Substitutions in a helical minibinder against a C-type lectin domain

The surface this binder covers combines a strand rich in aromatic side chains with neighbouring helices and loops, where hydrophobic residues lie among charged ones. It belongs to a C-type lectin domain-containing protein from the fish group Percomorphaceae, and the 71-residue binder meets it with two helices. All structures and effects here are computed, and none has been confirmed by experiment.

Target sequence: MIKNLTEEREELKRKLNIFGEWVYFKHSFYYISSTTKSWPNSRNDCLQRGADLVIINSKEEQVCVRVTSLWRTWIGLTDRETEGTWRWVDGTFLSTSYWITGEPNSYEDKNEDCVEIRNPESEDSWNDAPCTYEKLWICEKTVAF

Starting binder: QSEKQKKKIEKALDKLSKESEKLVDLMLEYREKKASGDDDEDELKKIQKKTKKQKKKSDKAKFEFLEAKLQ

Folding the sequences together gives this model.
């Protein structure tokens, strides 16, 4: 059976549309949202796409995330499990960080803090904020070879 | 997949990696120029034009890589 060229082209368009908003960099695709959600709902959106909220493991990845992010974008870092202990969505502990000077703040009354890119023009751009606030988000999917 | 197909995919991914790095470099150049405070609007517009062109190259390379993976 001969598949017509129009059907093949439409299938390619659908696959390109799935990744049309994704940016490739260094082994991963990054999805940058155009709407806002809370941190948990943002994470659920990434999981539904076969990804998770971005984990920043290197200076080069921080650059990529900063330049593709708009103002106030959730990343995959939170202290929800243990107050004051920052963990990435894969369970690893925070090591190298890019906090805005003076962050994270020591607002001891707050429970469930999550991390956003607030000042993407600066290398040190991370801010902690209540996870219930609605922000843009960025997903990461590592390319399997 | 054959060894020939794997090499085709690797070549497409290499091109995508190169074009995406150029795109990120231009986006960083724009952000740094904007943050300086003494930005020249004509220079910012020039960087934006370069960024749009590079985005198309990166998207074309992305399409070619995905197409190669699907074969």
């Amino acid at each position: 059976m001969i598949k017509n060229l129009t059907e093949e082209r439409e299938e390619l368009k659908r696959k390109l549309n799935i990744f049309g908003e994704w940016v490739y960099f260094k082994h991963s695709f990054y999805y940058i949202s155009s709407t806002t959600k809370s941190w948990p709902n943002s994470r659920n959106d990434c999981l539904q796409r076969g990804a998770d909220l971005v984990i920043i493991n290197s200076k080069e990845e921080q650059v990529c995330v900063r330049v593709t992010s708009l103002w106030r974008t959730w990343i995959g870092l939170t202290d929800r499990e243990t107050e004051g202990t920052w963990r990435w969505v894969d369970g690893t502990f925070l090591s190298t960080s890019y906090w805005i000077t003076g962050e994270p703040n020591s607002y001891e009354d707050k429970n469930e803090d999550c991390v956003e890119i607030r000042n993407p023009e600066s290398e040190d751009s991370w801010n902690d904020a209540p996870c219930t606030y609605e922000k843009l988000w960025i997903c990461e999917k590592t390319v399997a070879f | 997949q054959s060894e020939k197909q794997k090499k085709k995919i690797e070549k497409a991914l290499d091109k995508l990696s190169k074009e995406s790095e150029k795109l990120v470099d231009l986006m960083l150049e724009y952000r740094e120029k904007k943050a300086s405070g003494d930005d020249d609007e004509d220079e910012l517009k020039k960087i934006q034009k370069k960024t749009k062109k590079q985005k198309k190259k990166s998207d074309k390379a992305k399409f070619e890589f995905l197409e190669a993976k699907l074969q």

Initially, the binder's first helix lays L13, L16 and S20 against target Y24, V24 against target F25 and C64, and M27, L28 and R31 against target V67. The second helix reaches target L12, L16, F19 and F29. Each trial modifies the template, meaning the best design so far.

Trial 1 makes the substitution Q48->M in the second helix, and the modelled interface improves greatly. Glutamine has no consistent partner, whereas methionine rests against target K15 and L16. Its flexible, nonpolar chain plausibly suits the leucine and the hydrocarbon stem of the lysine. Binder T51, K52 and K55 also engage these target residues, while F63 leaves target L16, so the benefit may involve the seating of the whole helix. This design becomes the template.

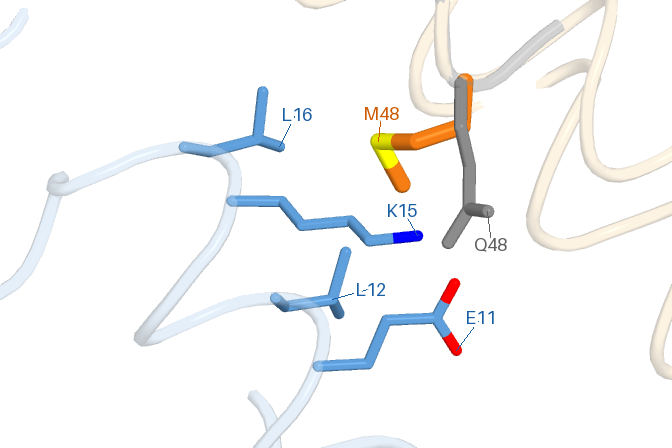
Q48->M beside target E11, L12, K15 and L16, with the old side chain gray, the new one orange and the target's residues blue. Dashes in these pictures mark polar contacts in a single prediction; a bond that most other predictions lack is treated as absent in the text.

In trial 2, E10->L in the first helix leaves the modelled interface about as good as before. Both side chains lie against target F145, so glutamate's stem may already supply what leucine offers. The template keeps E10.

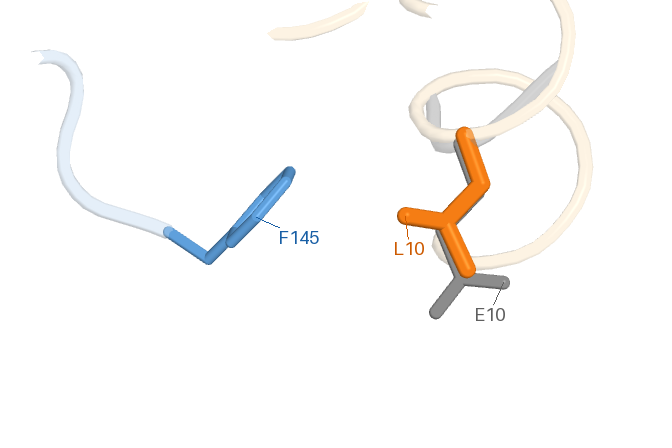
E10->L beside target F145.

Trial 3 combines L16->I, E21->R, K34->F and F65->H, and is expected to hurt badly. No reliable binding arrangement emerges. In the template, binder L16 touches target Y24, E21 forms a salt bridge with target K26, K34 grazes target E8, and F65 covers target F29 and V143. Reversing a paired charge or making a hydrophobic contact more polar could each be costly, but the effects cannot be separated. None is kept.

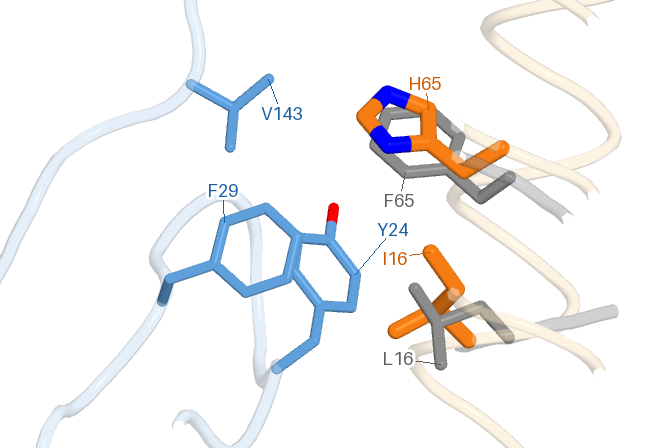
L16->I and F65->H with target Y24, F29 and V143.

With K55->R in trial 4, the modelled interface deteriorates. The second-helix lysine lies along target L16 and I18 and hydrogen bonds to the backbone of the former. Arginine only brushes target G20, W22 and V23, and binder T51 and K52 lose their contacts. The charge is unchanged, so the broader tip may fit less well. Lysine stays.

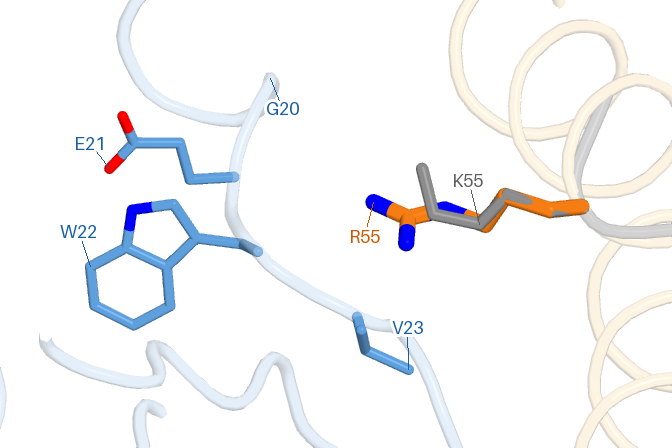
K55->R near target G20, E21, W22 and V23.

Trial 5 pairs L13->R with L16->F, which is expected to hurt severely. The model cannot place the binder with confidence. Both first-helix leucines normally lean on target Y24, and binder L13 also meets target F145. Added charge or bulk may disturb this aromatic patch, and the template retains both leucines.

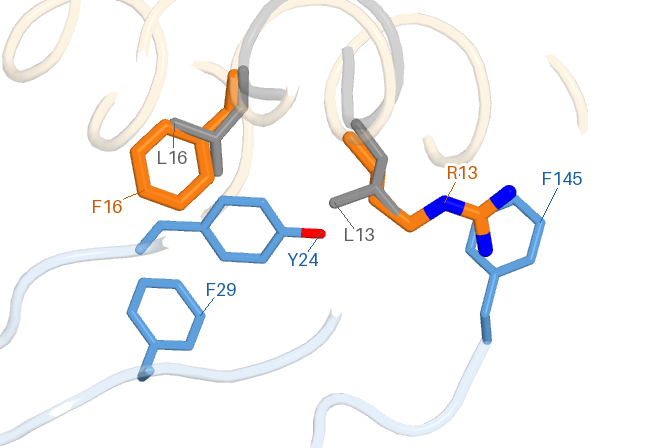
L13->R and L16->F with target Y24, F29 and F145.

Trial 6 introduces V24->N, M27->I, R31->W and K62->R, and the modelled interface deteriorates sharply. Its geometry becomes uncertain. Asparagine puts a polar group where valine meets target F25 and C64. Tryptophan cannot reproduce arginine's salt bridge to target E8 and is unlikely to match its hydrogen bonds to the backbone of target R66 and S69. The other substitutions alter contacts with target V67 and F29, so no single cause stands out. All are dropped.

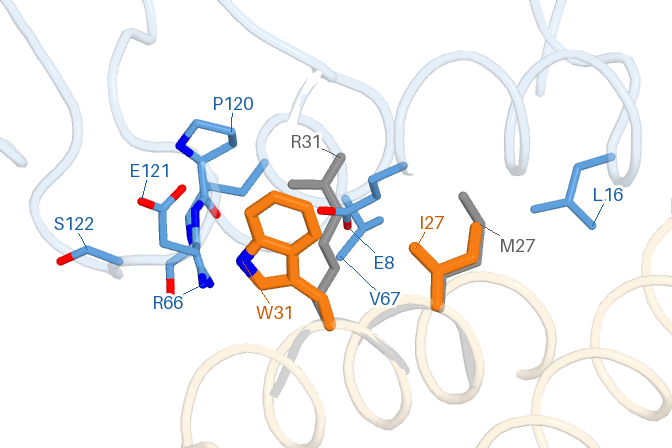
R31->W and M27->I near target E8, L16, R66, V67, P120 and E121.

L28->I, K34->L, T51->V and K55->G make up trial 7, and together they are expected to do considerable harm. There is no dependable complex to inspect. Binder L28 had rested on target V63 and V67, and T51 and K55 on target L16. Glycine removes the lysine's reach and may loosen the helix, though the other substitutions could contribute. The template stands.

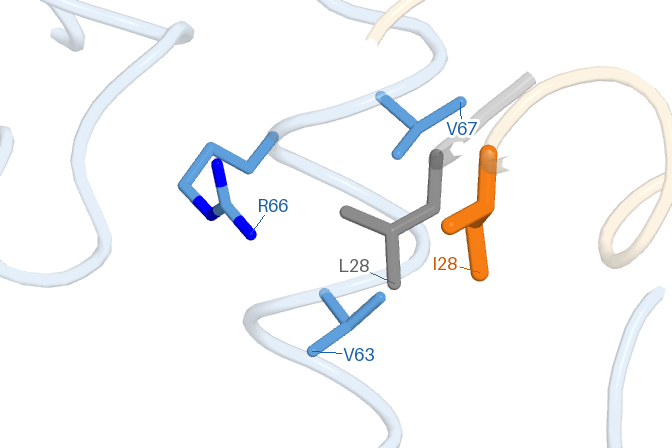
L28->I beside target V63, R66 and V67.

Trial 8 changes only D59->G, and the modelled interface deteriorates drastically. The binder has no convincing placement, yet the aspartate had no steady target partner, so contacts do not explain the result. Glycine's flexibility may destabilize the second helix. D59 remains.

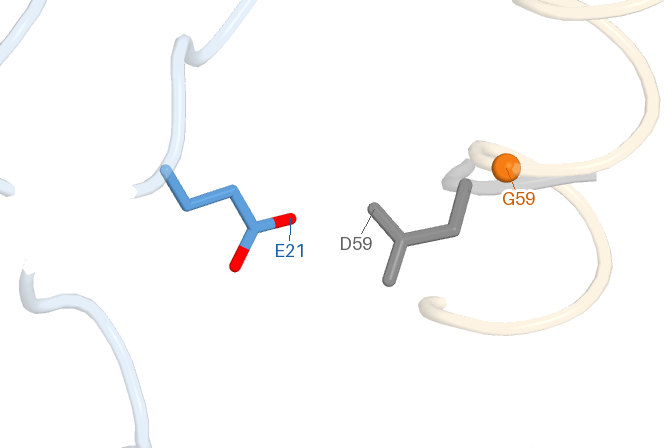
D59->G near target E21.

In trial 9, the combination of I9->V, L23->Y, V24->F and K34->R is expected to help. Binder F24 keeps valine's contacts with target F25 and C64 and extends to target V23 and T68, suggesting room for a larger hydrophobic group. R34, where lysine barely reached target E8, forms salt bridges with target E8 and E11 and lies against target L12. Binder V9 settles on target F145, while Y23 only skims target L16 and I18. The ring and the arginine look important, but neither is tested alone. All four enter the template.

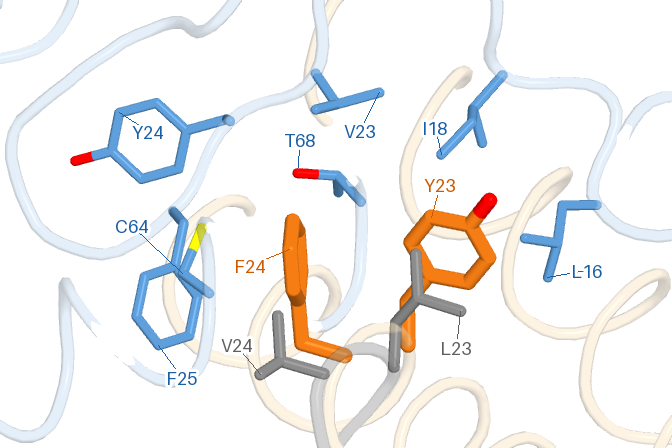
V24->F and L23->Y with target L16, I18, V23, Y24, F25, C64 and T68.

The modelled interface deteriorates in trial 10, with S17->D in the first helix. Serine hardly touches target Y24 and K26. Aspartate gains a hydrogen bond to target Y24, but the binder shifts, separating its E21 from target K26, M27 from target I18 and R34 from target L12. A new bond apparently need not repay what is lost elsewhere. Serine is retained.

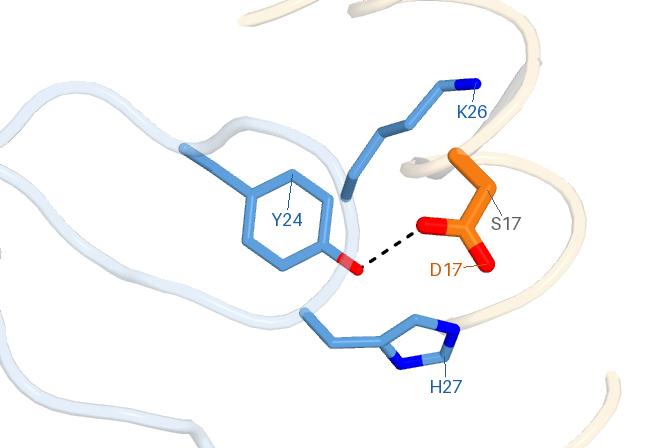
S17->D beside target Y24, K26 and H27.

Trial 11 brings M27->L and K62->M, and the modelled interface improves. Leucine holds on to target V67 while releasing target I18, which binder K55 now contacts. Methionine stays on target F29 without lysine's hydrogen bond to the backbone of target W22, and binder L66 joins it on that ring. An uncharged chain may suit this aromatic surface better, although the credit belongs to the pair. Both are carried forward.

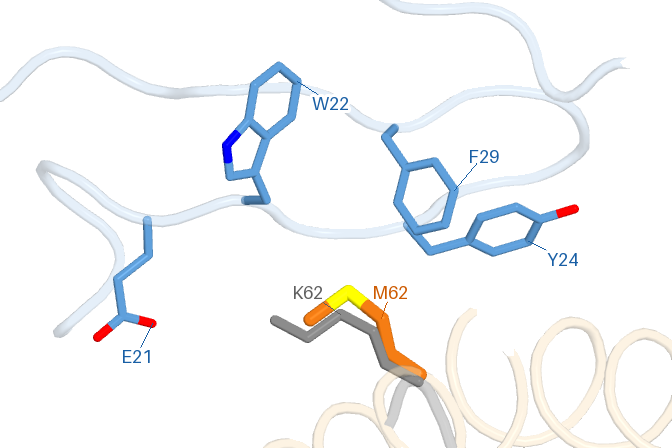
K62->M with target E21, W22, Y24 and F29.

Trial 12 applies L13->I, E21->L, F24->W and K55->I, a set expected to hurt substantially. The prediction gives no trustworthy docking. Tryptophan may overfill the site by target F25 and C64, and isoleucine cannot maintain the salt bridge that binder K55 now makes with target E21. These remain possibilities, and the set is discarded.

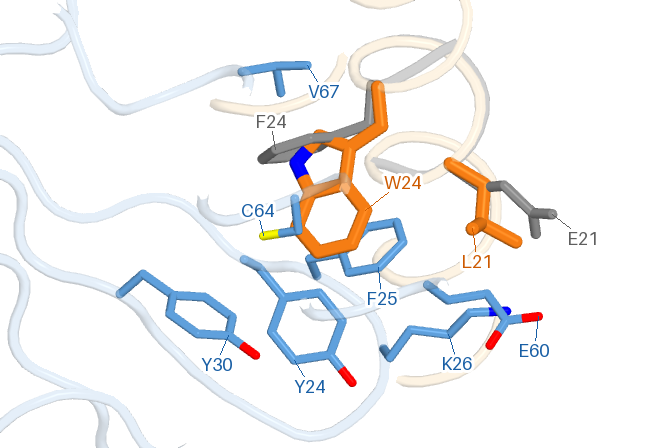
F24->W and E21->L near target Y24, F25, K26, E60, C64 and V67.

Under E32->T, D42->E, K55->R and S58->L in trial 13, the modelled interface deteriorates. Binder positions 32, 42 and 58 have no consistent target contact before or after. Arginine preserves the salt bridge to target E21 and bonds to the backbone of target W22, but gives up target I18. That loss echoes trial 4, though arginine is not isolated here. The template is unchanged.

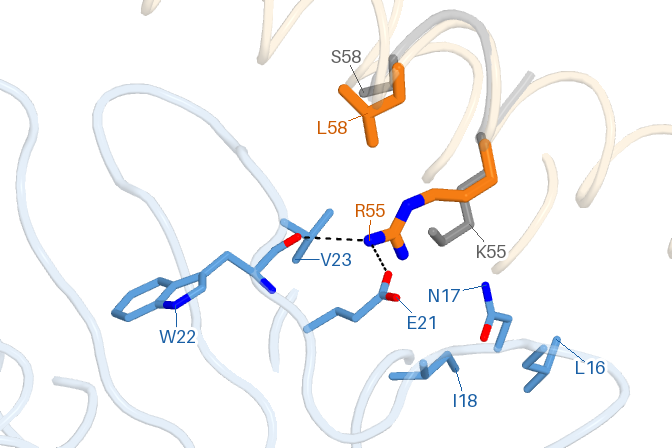
K55->R and S58->L near target L16, I18, E21, W22 and V23.

Trial 14, K6->R, is expected to make little difference. Neither side chain steadily engages the target from this early part of the first helix, and the charge is conserved. K6 stays.

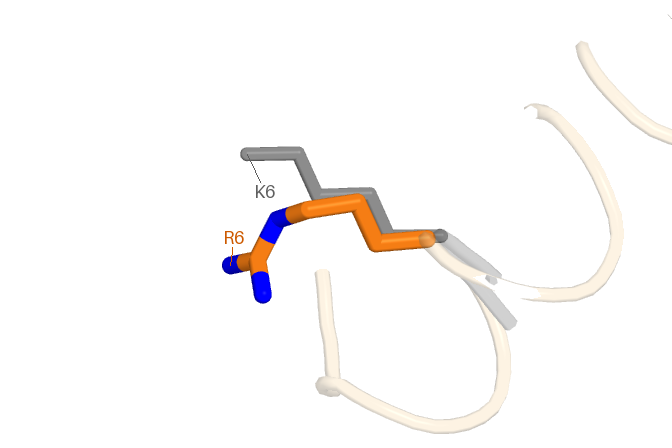
K6->R, with no target residue close enough to be drawn.

In trial 15, F24->Y makes the modelled interface deteriorate markedly. Tyrosine still meets target F25, C64 and V67, but trades target V23 and T68 for V63. The only chemical difference is a hydroxyl, which may be too polar or too long for this largely hydrophobic site. The binder keeps phenylalanine.

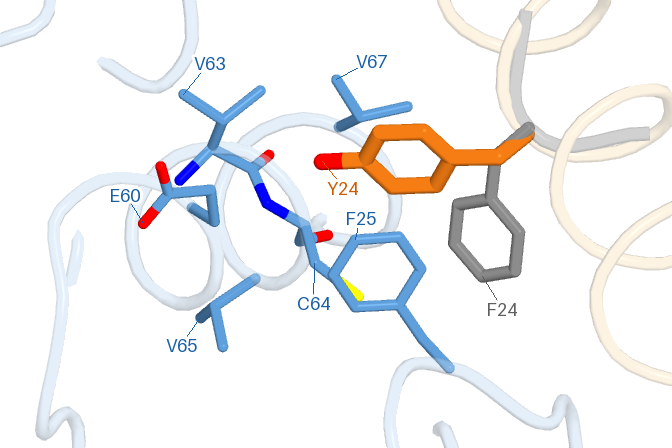
F24->Y among target F25, E60, V63, C64, V65 and V67.

Trial 16 couples S17->W with Y23->L and is expected to hurt a great deal. Tryptophan reaches target K26 and H27, while leucine loses tyrosine's faint contact with target L16 and I18. Further along, binder L28 leaves target V63 and R31 leaves target L12 and V67. As with aspartate, enlarging position 17 may displace the helix, though the second substitution clouds that reading. Neither is adopted.

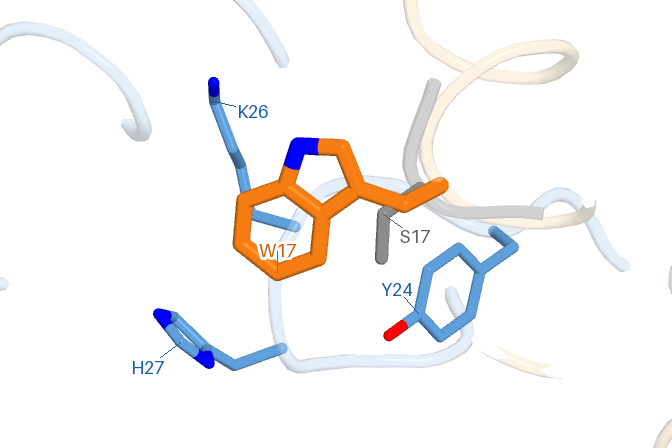
S17->W beside target Y24, K26 and H27.

The best design overall is therefore the template from trial 11, carrying I9->V, L23->Y, V24->F, M27->L, K34->R, Q48->M and K62->M. Its modelled interface is confident and greatly improved over the start.

Final binder: QSEKQKKKVEKALDKLSKESEKYFDLLLEYREKRASGDDDEDELKKIMKKTKKQKKKSDKAMFEFLEAKLQ

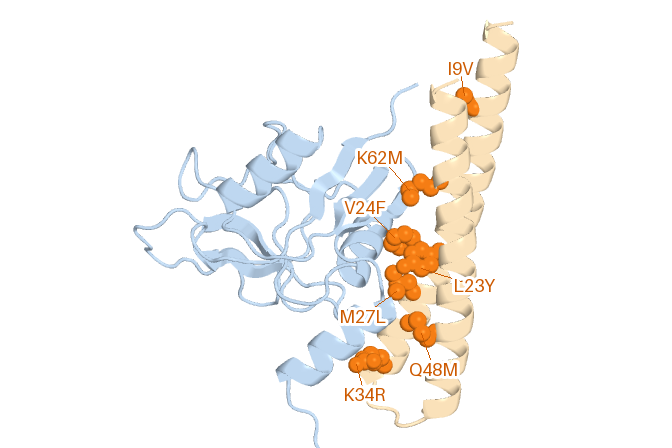
The final complex, with the target pale blue, the binder pale orange and side chains that differ from the start as orange spheres.

The predictions favor hydrophobic coverage from both binder helices. On the first, L13 and L16 cover target Y24, F24 fits by target F25 and C64, and L27 and L28 meet target V67. On the second, M48 lies on target K15, while M62, F65 and L66 gather on target F29. Long, positive side chains complete the interface: binder R31 bonds to the target backbone and pairs with target E121, R34 rests on target L12, and K55 spans target I18 and E21. The clearest single-substitution evidence supports methionine at binder position 48, phenylalanine over tyrosine at 24 and lysine over arginine at 55. The predictions also favor keeping a small serine at 17 and avoiding glycine within the second helix, even where the side chain has no steady partner.